# Design review: a minibinder against the thioester hydrolase YbgC

The starting design is a 71-residue minibinder that lays a strand alongside a strand of its target, the acyl-CoA thioester hydrolase YbgC from Burkholderiales, and rests two helices on the neighbouring surface. All structures and outcomes described here are predictions from a structural model, plausible but untested by experiment.

Target sequence: MTRHAGPELATTPPSPATQSPQGHAPQSAANSSVDAGADAAGGTQHRWSVRVYWEDTDAGGIVYYANYLKFFERARTEWLRQLGLEQQVLRQRHGGMFVVAEAHVRYLRPARLDDALHIVTTSTELGRASVTLAQRAEHTDGTVLCAGQVRIGWVEVATLRPARLPSELARALAPLATDSARTPS

Starting binder sequence: QEYTLEDWQAYARRLREKAKKKNLDLKATVEQDDPNKPHPIFGVPGGITLSLVSKDAEKLHAFFQEFIREN

Predicted complex (target, then binder):
């Protein structure tokens, strides 16, 4: 996700949510929580909760496999928002956006209508122009249904060529990548 | 009820066909993972891995936006 994710999403609340990368305060959204552990050892995860609705499933009531990519994308968007990084604002301020450069997704078990899932996002690597994330969809009992590794790249909107992460983004993302580097997962 | 390797291969083929119609060179591959070996990326053994890679960021971005919106 983070990510960023790159694609523009229409699910944004209107105003800047609470700006709050302070790892101490959980933020707003009922579906989202993060503890950006001020301590480097804590392992920082963003967790976004989603309930499976009919629109997410095929005719048999099982989440259609493409929709895990959609869940991961939404989770990346929420992860960035909780870090204070709204994609349209970043586009206006820096002339760039995140795009998915590659995605690897492993499917283990189906999710079904009415399931409550946690989409967990962890930054595993921060490059000069990209972020690599581990994402997974879990049932509430901890069973992993789908796991992913997604690399998102920062690109200039005008050229769509890779560009260096603006310092604002690099700063917001750096503590998470350091934590991820110490716990390889 | 479970999706088989063939189901995932058919899905990847559909993604490649959609990408081709939009002049996107999309590498969409599917692999059955070795159930006895930790996955180099995910650690957890077993499963089916779909990989989506392209060099053309503009077209890939638009492809995912359209894909997400349709689903």
């Amino acid at each position: 996700m983070t990510r960023h994710a790159g694609p523009e999403l229409a699910t944004t609340p209107p105003s800047p949510a609470t700006q709050s990368p302070q790892g101490h305060a959980p933020q707003s959204a009922a579906n989202s929580s993060v503890d950006a552990g001020a301590d480097a050892a804590g392992g920082t995860q963003h967790r976004w909760s989603v309930r499976v609705y009919w629109e997410d499933t095929d005719a048999g009531g099982i989440v259609y496999y493409a929709n895990y990519l959609k869940f991961f994308e939404r989770a990346r968007t929420e992860w960035l928002r909780q870090l204070g990084l709204e994609q349209q604002v970043l586009r206006q301020r820096h002339g760039g956006m995140f795009v998915v450069a590659e995605a690897h997704v492993r499917y283990l078990r189906p999710a079904r209508l009415d399931d409550a899932l946690h989409i967990v996002t962890t930054s595993t690597e921060l490059g000069r122009a990209s972020v690599t994330l581990a994402q997974r969809a879990e049932h509430t009992d901890g069973t992993v249904l789908c796991a992913g590794q997604v690399r998102i790249g920062w690109v200039e909107v005008a050229t769509l060529r890779p560009a260096r992460l603006p310092s604002e983004l690099a700063r917001a993302l750096a503590p998470l990548a350091t934590d991820s580097a110490r716990t390889p997962s | 009820q479970e999706y088989t390797l063939e189901d995932w291969q058919a899905y990847a083929r559909r993604l490649r066909e959609k990408a081709k119609k939009k002049n996107l060179d999309l590498k969409a591959t599917v692999e059955q993972d070795d159930p006895n070996k930790p996955h180099p990326i995910f650690g957890v053994p077993g499963g089916i891995t779909l990989s989506l890679v392209s060099k053309d960021a503009e077209k890939l971005h638009a492809f995912f936006q359209e894909f997400i919106r349709e689903n």

In the binder's second strand, Ile48, Leu50 and Leu52 pair through backbone hydrogen bonds with target Tyr107, Val105 and Ala103. The binder's first helix sets Trp8 and Tyr11 against target Tyr65, while its second runs from target Ala101 and Val100 across to Ala66 and Lys70. A long binder loop, carrying Asp33, His39, Ile41 and Phe42, covers the area around target His104, Arg106 and Gln149.

Each step makes one or more swaps in the binder and is compared with the parent, the best design up to that point.

## Step 1: position 41

Swapping isoleucine 41 to asparagine gives about as good a predicted binder, and the parent stays. In the long loop, Ile41 lies against target His104 and Gln149. Asparagine leaves His104 but uses its amide to hydrogen-bond with Gln149, while binder Phe42 loses touch with target Val105. The polar gain may roughly offset the lost packing.

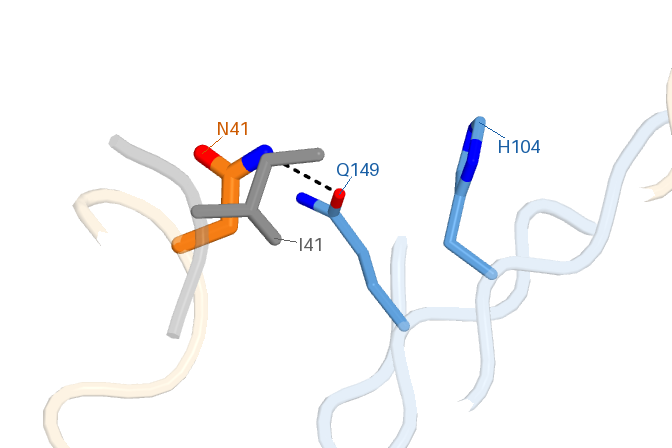
Isoleucine 41 (gray) to asparagine (orange), with target His104 and Gln149 in blue. Each close-up shows one of several predicted models, with close polar atoms joined by dashes; the text counts only contacts that most of the models share.

## Step 2: position 48

Changing isoleucine 48 to tryptophan makes a poorer predicted binder, so isoleucine remains. Ile48 holds one end of the paired strand through a backbone bond to target Tyr107. The variant cannot be placed reliably on the target, which leaves its contacts unknown. Isoleucine's branched side chain suits a strand, and a bulky indole may be hard to accommodate here.

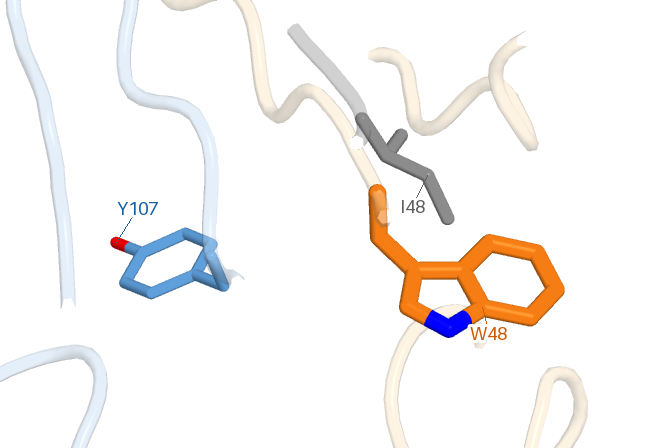
Isoleucine 48 to tryptophan, beside target Tyr107.

## Step 3: position 54

With serine 54 changed to phenylalanine, the design is neither a better nor a poorer predicted binder, and the swap is set aside. Ser54, in the loop after the paired strand, only grazes target Ala101. Phenylalanine rests on target Val100 and adds a backbone hydrogen bond to Ala101. The contacts do not explain why this brings no benefit.

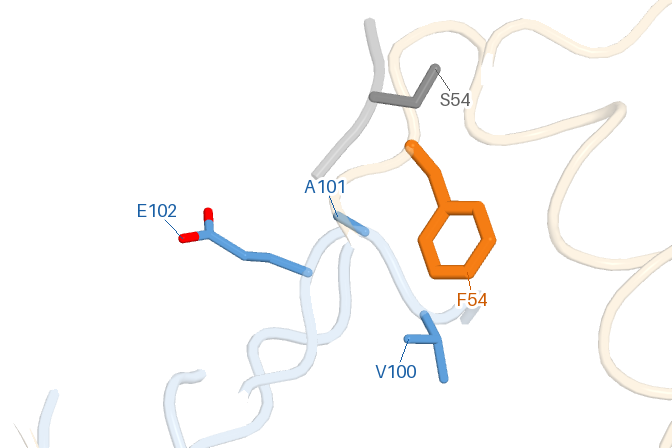
Serine 54 to phenylalanine, with target Val100, Ala101 and Glu102.

## Step 4: position 8

The swap of tryptophan 8 to leucine yields a far better predicted binder, which becomes the parent. From the first helix, either side chain packs against target Tyr65 and Tyr107. The difference appears at binder Tyr3, which now lies against target Tyr68 and hydrogen-bonds both to that residue and to the backbone of target Val63. The smaller leucine probably preserves the hydrophobic contact while leaving room for Tyr3 to settle among the target's aromatic rings.

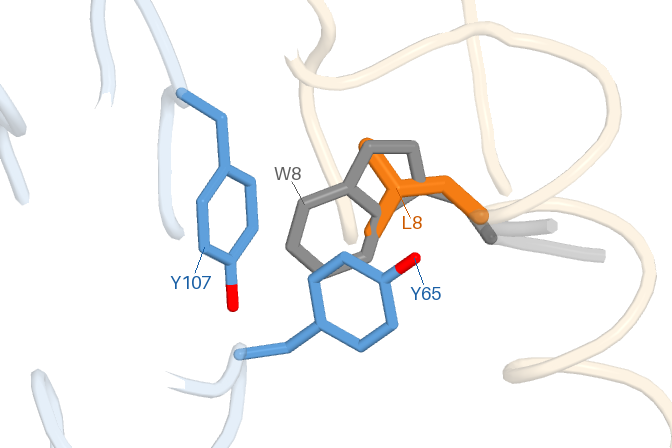
Tryptophan 8 to leucine, with target Tyr65 and Tyr107.

## Step 5: position 71

Changing asparagine 71 to tyrosine produces a comparable predicted binder and is not carried forward. In the parent, this last binder residue skims target Tyr64, Ala66 and Asn67. Tyrosine sits against Ala66, and backbone hydrogen bonds link binder positions 71 and 68 to target Lys70. Chain ends are often mobile, which may limit what these contacts are worth.

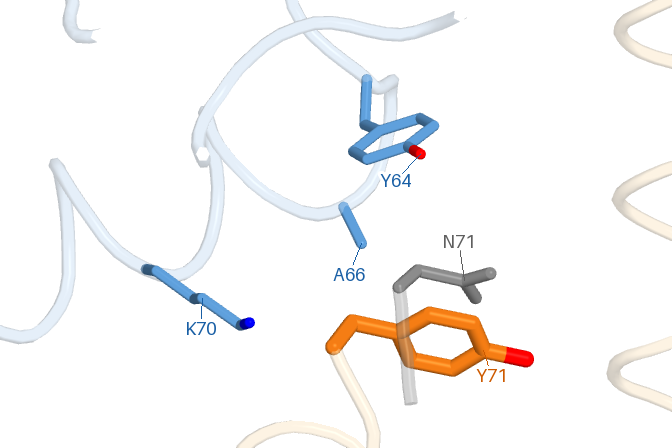
Asparagine 71 to tyrosine, near target Tyr64, Ala66 and Lys70.

## Step 6: position 37

Lysine 37 to arginine leaves the design about as good a predicted binder as before, so lysine stays. Neither side chain makes lasting contact with the target from this loop position, and both are positively charged, so the interface probably sees little difference.

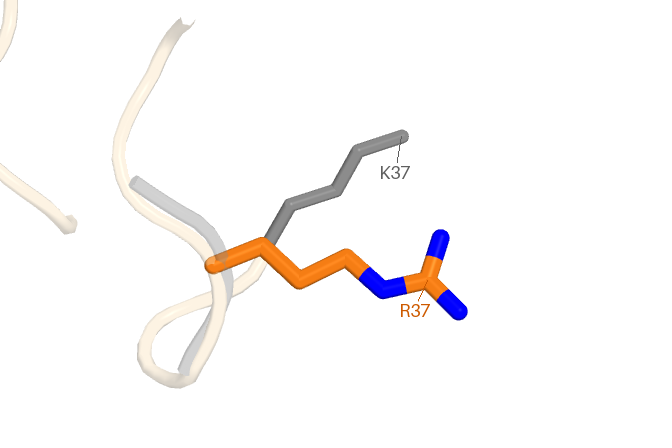
Lysine 37 to arginine, with no target residue near enough to be drawn.

## Step 7: positions 14, 41 and 42

Arginine 14 to isoleucine, isoleucine 41 to tryptophan and phenylalanine 42 to leucine together give a predicted binder on a par with the parent, and none is kept. In the first helix, Ile14 cannot make the hydrogen bond that Arg14 offers target Tyr64.

In the loop, the large ring effectively moves one place. Where Ile41 only brushes target Gln149, Trp41 spreads over target His104, Arg106 and Ala147 through Gln149. Leu42 keeps target Ala147 but gives up Arg106 and Gly148. These gains and losses may cancel.

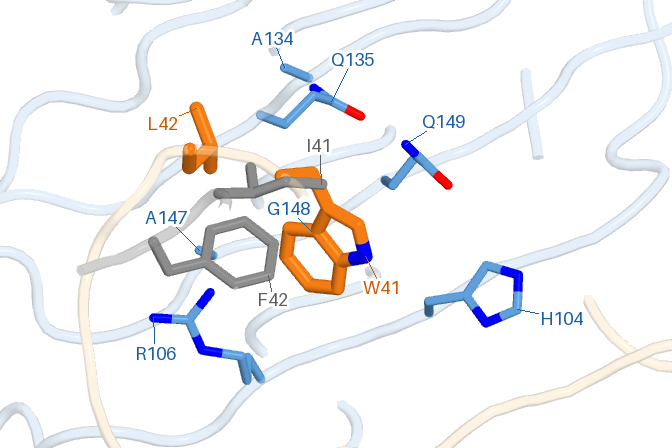
Isoleucine 41 to tryptophan and phenylalanine 42 to leucine, with target residues including His104, Arg106, Ala147 and Gln149.

## Step 8: position 1

Swapping glutamine 1 to serine results in a similar predicted binder, and the parent is unchanged. Both residues make a backbone hydrogen bond to target Arg112, a contact that seems to need little from the side chain.

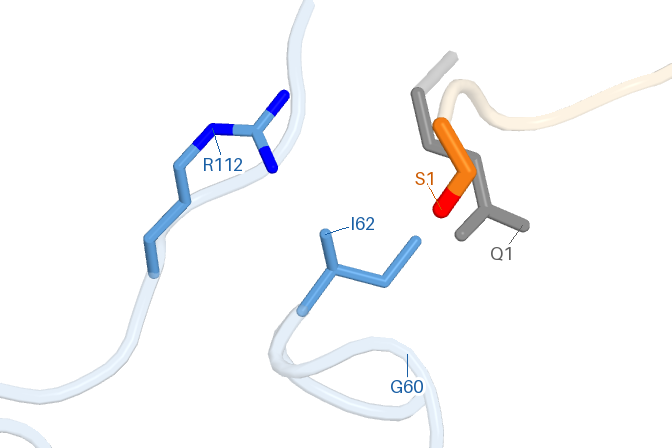
Glutamine 1 to serine, near target Gly60, Ile62 and Arg112.

## Step 9: positions 8, 52 and 64

The combination of leucine 8 to proline, leucine 52 to arginine and phenylalanine 64 to tyrosine is a far poorer predicted binder and is dropped. In the parent, Leu8 touches target Tyr65 and Tyr107, Leu52 pairs with target Ala103, and Phe64 rests on target Val100.

No dependable arrangement emerges for the variant. Proline may disrupt the first helix, arginine may bring a charge into hydrophobic surroundings, and tyrosine may bury a hydroxyl without a partner. The step cannot separate these possibilities.

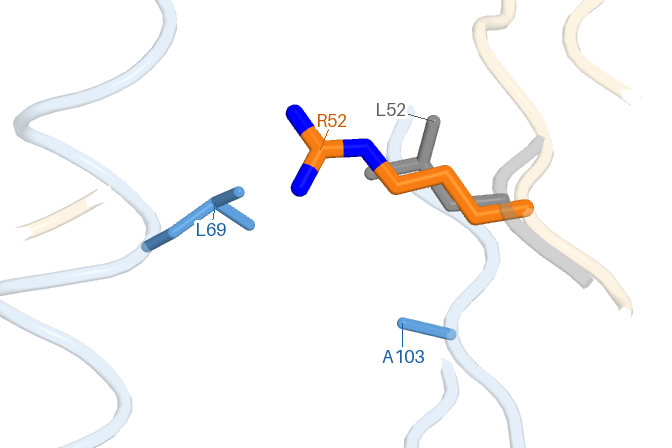
Leucine 52 to arginine, with target Leu69 and Ala103.

## Step 10: position 50

Changing leucine 50 to tyrosine makes a far poorer predicted binder, and leucine is retained. Both residues, in the middle of the paired strand, bond to the backbone of target Val105 and lean on target Tyr107. Elsewhere, binder Arg14 loses its hydrogen bond to target Tyr64, and binder Phe64 gains contact with target Leu69.

These shifts hardly explain so large a drop, especially as step 7 also loses the Arg14 bond. The longer, polar-tipped ring may fit badly in a space suited to leucine.

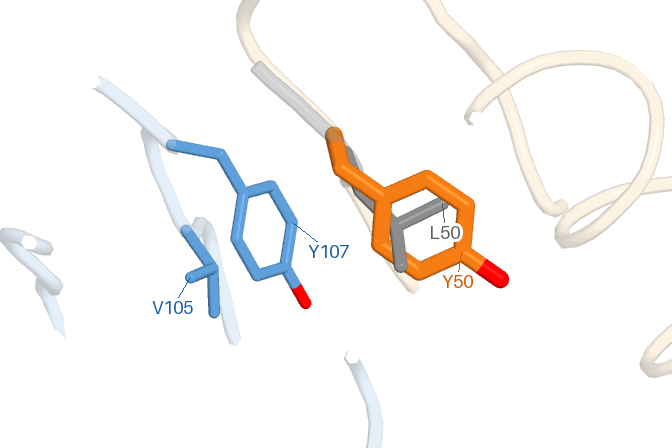
Leucine 50 to tyrosine, with target Val105 and Tyr107.

## Step 11: position 67

With phenylalanine 67 swapped to isoleucine, the design is a better predicted binder and takes over as the parent. Phe67, in the second helix, presses on target Ala66, whereas isoleucine makes only glancing contact with Ala66 and Leu69. Its binder neighbours Phe64 and Ile68, however, now both reach target Leu69. Removing the ring plausibly lets the binder and target helices fit together more closely, so that, as in step 4, a smaller side chain helps other residues engage.

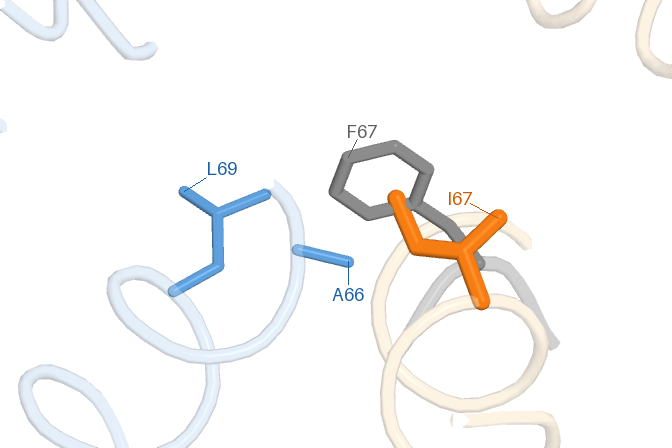
Phenylalanine 67 to isoleucine, with target Ala66 and Leu69.

## Step 12: positions 11, 33 and 71

Tyrosine 11 to phenylalanine, aspartate 33 to alanine and asparagine 71 to glutamine add up to much the same predicted binder, so the parent stands. Phe11 keeps the ring contacts with target Tyr64 and Tyr65 and adds Ala66. Gln71 holds on to target Tyr64 and Ala66 and extends to Asn67.

Ala33 forfeits the salt bridge to target Arg106, which gains a hydrogen bond from binder Thr49. Binder Ile41 also comes away from target Gln149, and binder Phe42 from target His104 and Arg106. The new contacts may make up for a looser loop.

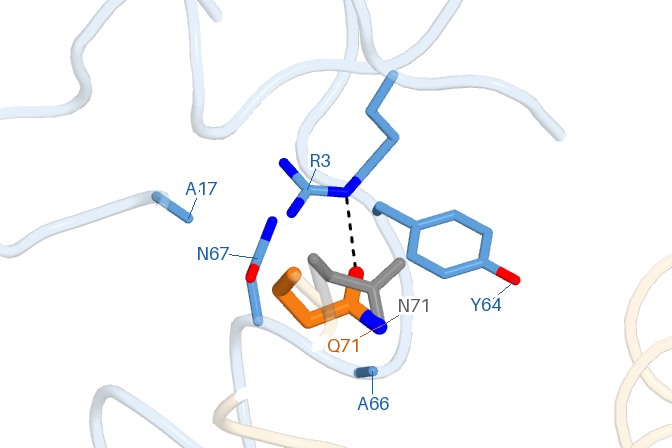
Asparagine 71 to glutamine, with target residues including Tyr64, Ala66 and Asn67.

## Step 13: positions 33, 39 and 64

Aspartate 33 to glycine, histidine 39 to aspartate and phenylalanine 64 to isoleucine together give a better predicted binder, and all three pass into the new parent. Gly33 gives up the salt bridge to target Arg106, but Asp39 takes it over, lying against an arginine that His39 scarcely reaches. Binder Thr49 also hydrogen-bonds to Arg106.

In the second helix, Phe64 contacts target Leu69, Val100 and Ala103. Ile64 keeps only Val100, while binder Ala57 now meets target Ala101. The Thr49 bond also appears in step 12 without a net gain, so the relocated charge or the slimmer helix face may matter more, though neither is tested alone.

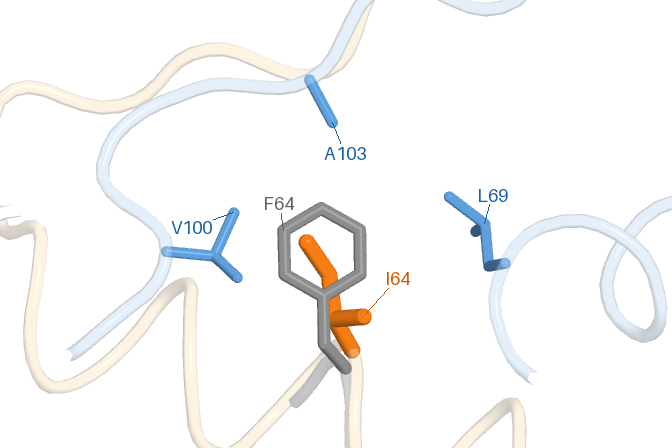
Phenylalanine 64 to isoleucine, with target Leu69, Val100 and Ala103.

## Step 14: position 1

Changing glutamine 1 to glutamate gives a roughly equivalent predicted binder, and glutamine stays. Gln1 lightly brushes target Ile62, Pro110 and Arg112. Glutamate makes a backbone hydrogen bond to Arg112, but no salt bridge appears despite the opposite charges, perhaps because the chain end is too loosely held.

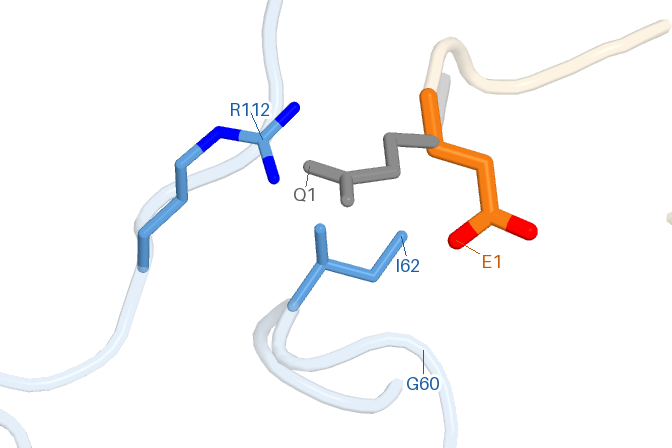
Glutamine 1 to glutamate, near target Gly60, Ile62 and Arg112.

## Step 15: positions 1, 11 and 40

The variant combining glutamine 1 to glycine, tyrosine 11 to phenylalanine and proline 40 to alanine is level with the parent as a predicted binder and is not adopted. Gly1 forms the backbone bond to target Arg112, and Phe11 widens its contact from target Tyr65 to include Tyr64 and Ala66. Position 40 has no stable target contact either way, although adjacent Asp39 loses its packing against target Arg106. As in step 12, the Tyr11 hydroxyl seems dispensable.

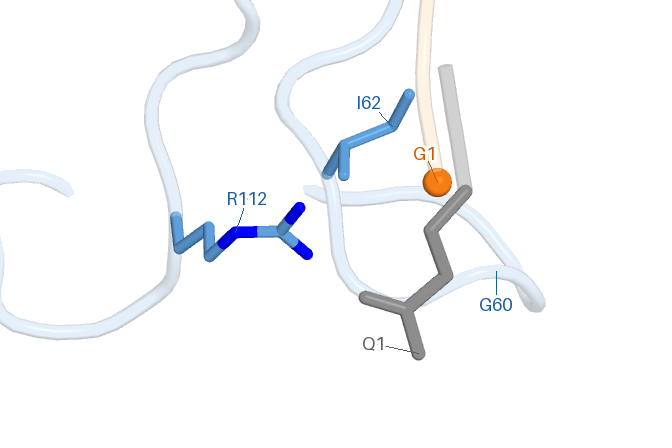
Glutamine 1 to glycine, near target Gly60, Ile62 and Arg112.

## Step 16: position 11

Tyrosine 11 to tryptophan makes neither a better nor a poorer predicted binder, so tyrosine remains. The indole keeps the contact with target Tyr65, reaches target Ala66 and hydrogen-bonds to target Tyr64. Every aromatic residue tried here covers Tyr65, which may be most of what the position contributes.

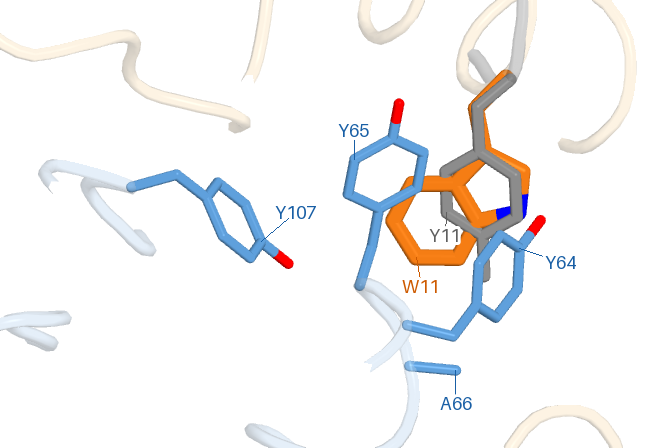
Tyrosine 11 to tryptophan, with target Tyr64, Tyr65, Ala66 and Tyr107.

## Step 17: position 1

On its own, glutamine 1 to glycine gives about as good a predicted binder as the parent and is not kept. Faint contacts with target Ile62, Pro110 and Arg112 give way to a backbone hydrogen bond with Arg112. That the side chain can be removed altogether suggests it does little at the interface.

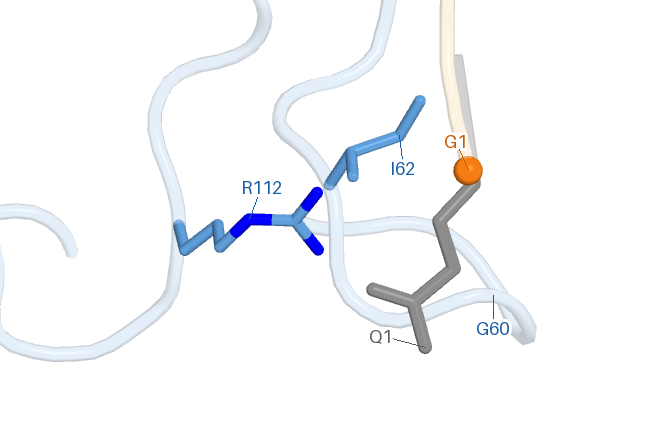
Glutamine 1 to glycine, with target Gly60, Ile62 and Arg112.

## The best design and what the target wants

The best design is the one from step 13, a far better predicted binder than the start. It carries tryptophan 8 to leucine, aspartate 33 to glycine, histidine 39 to aspartate, phenylalanine 64 to isoleucine and phenylalanine 67 to isoleucine.

Final binder sequence: QEYTLEDLQAYARRLREKAKKKNLDLKATVEQGDPNKPDPIFGVPGGITLSLVSKDAEKLHAFIQEIIREN

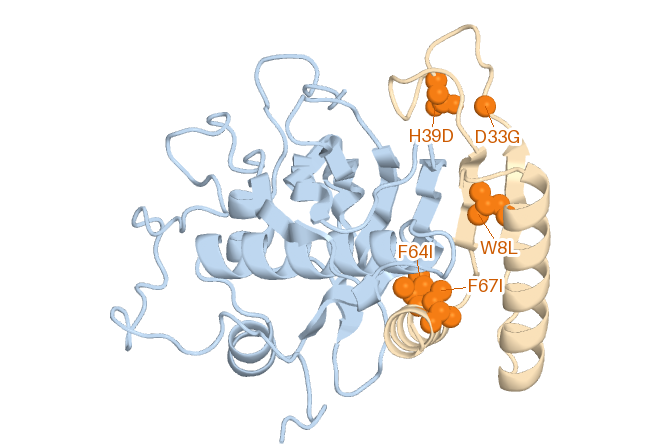
The whole final complex, with the target in pale blue, the binder in pale orange and the side chains that differ from the start as orange spheres.

The predictions favor a binder strand paired with target Ala103, Val105 and Tyr107, with aliphatic side chains at binder positions 48, 50 and 52. Tryptophan at 48 and especially tyrosine at 50 are best avoided. Arginine at 52, proline at 8 and tyrosine at 64 are suspect, though only tried together.

On the binder helices, the predictions favor moderately sized hydrophobic residues. Leucine at 8 matters most, apparently by letting binder Tyr3 reach target Val63 and Tyr68. Isoleucine at 67 also helps, and isoleucine at 64 belongs to a favorable combination. Position 11 accepts any of the aromatic rings tried against target Tyr65.

Around target Arg106, the favored arrangement is an acidic residue at binder position 39, a hydrogen bond from Thr49 and hydrophobic cover from Phe42. The swaps tried at binder positions 1, 37, 41, 54 and 71 make little difference, even when they add contacts. Predicted binding appears to depend more on how well the central side chains fit together than on extra contacts at the rim.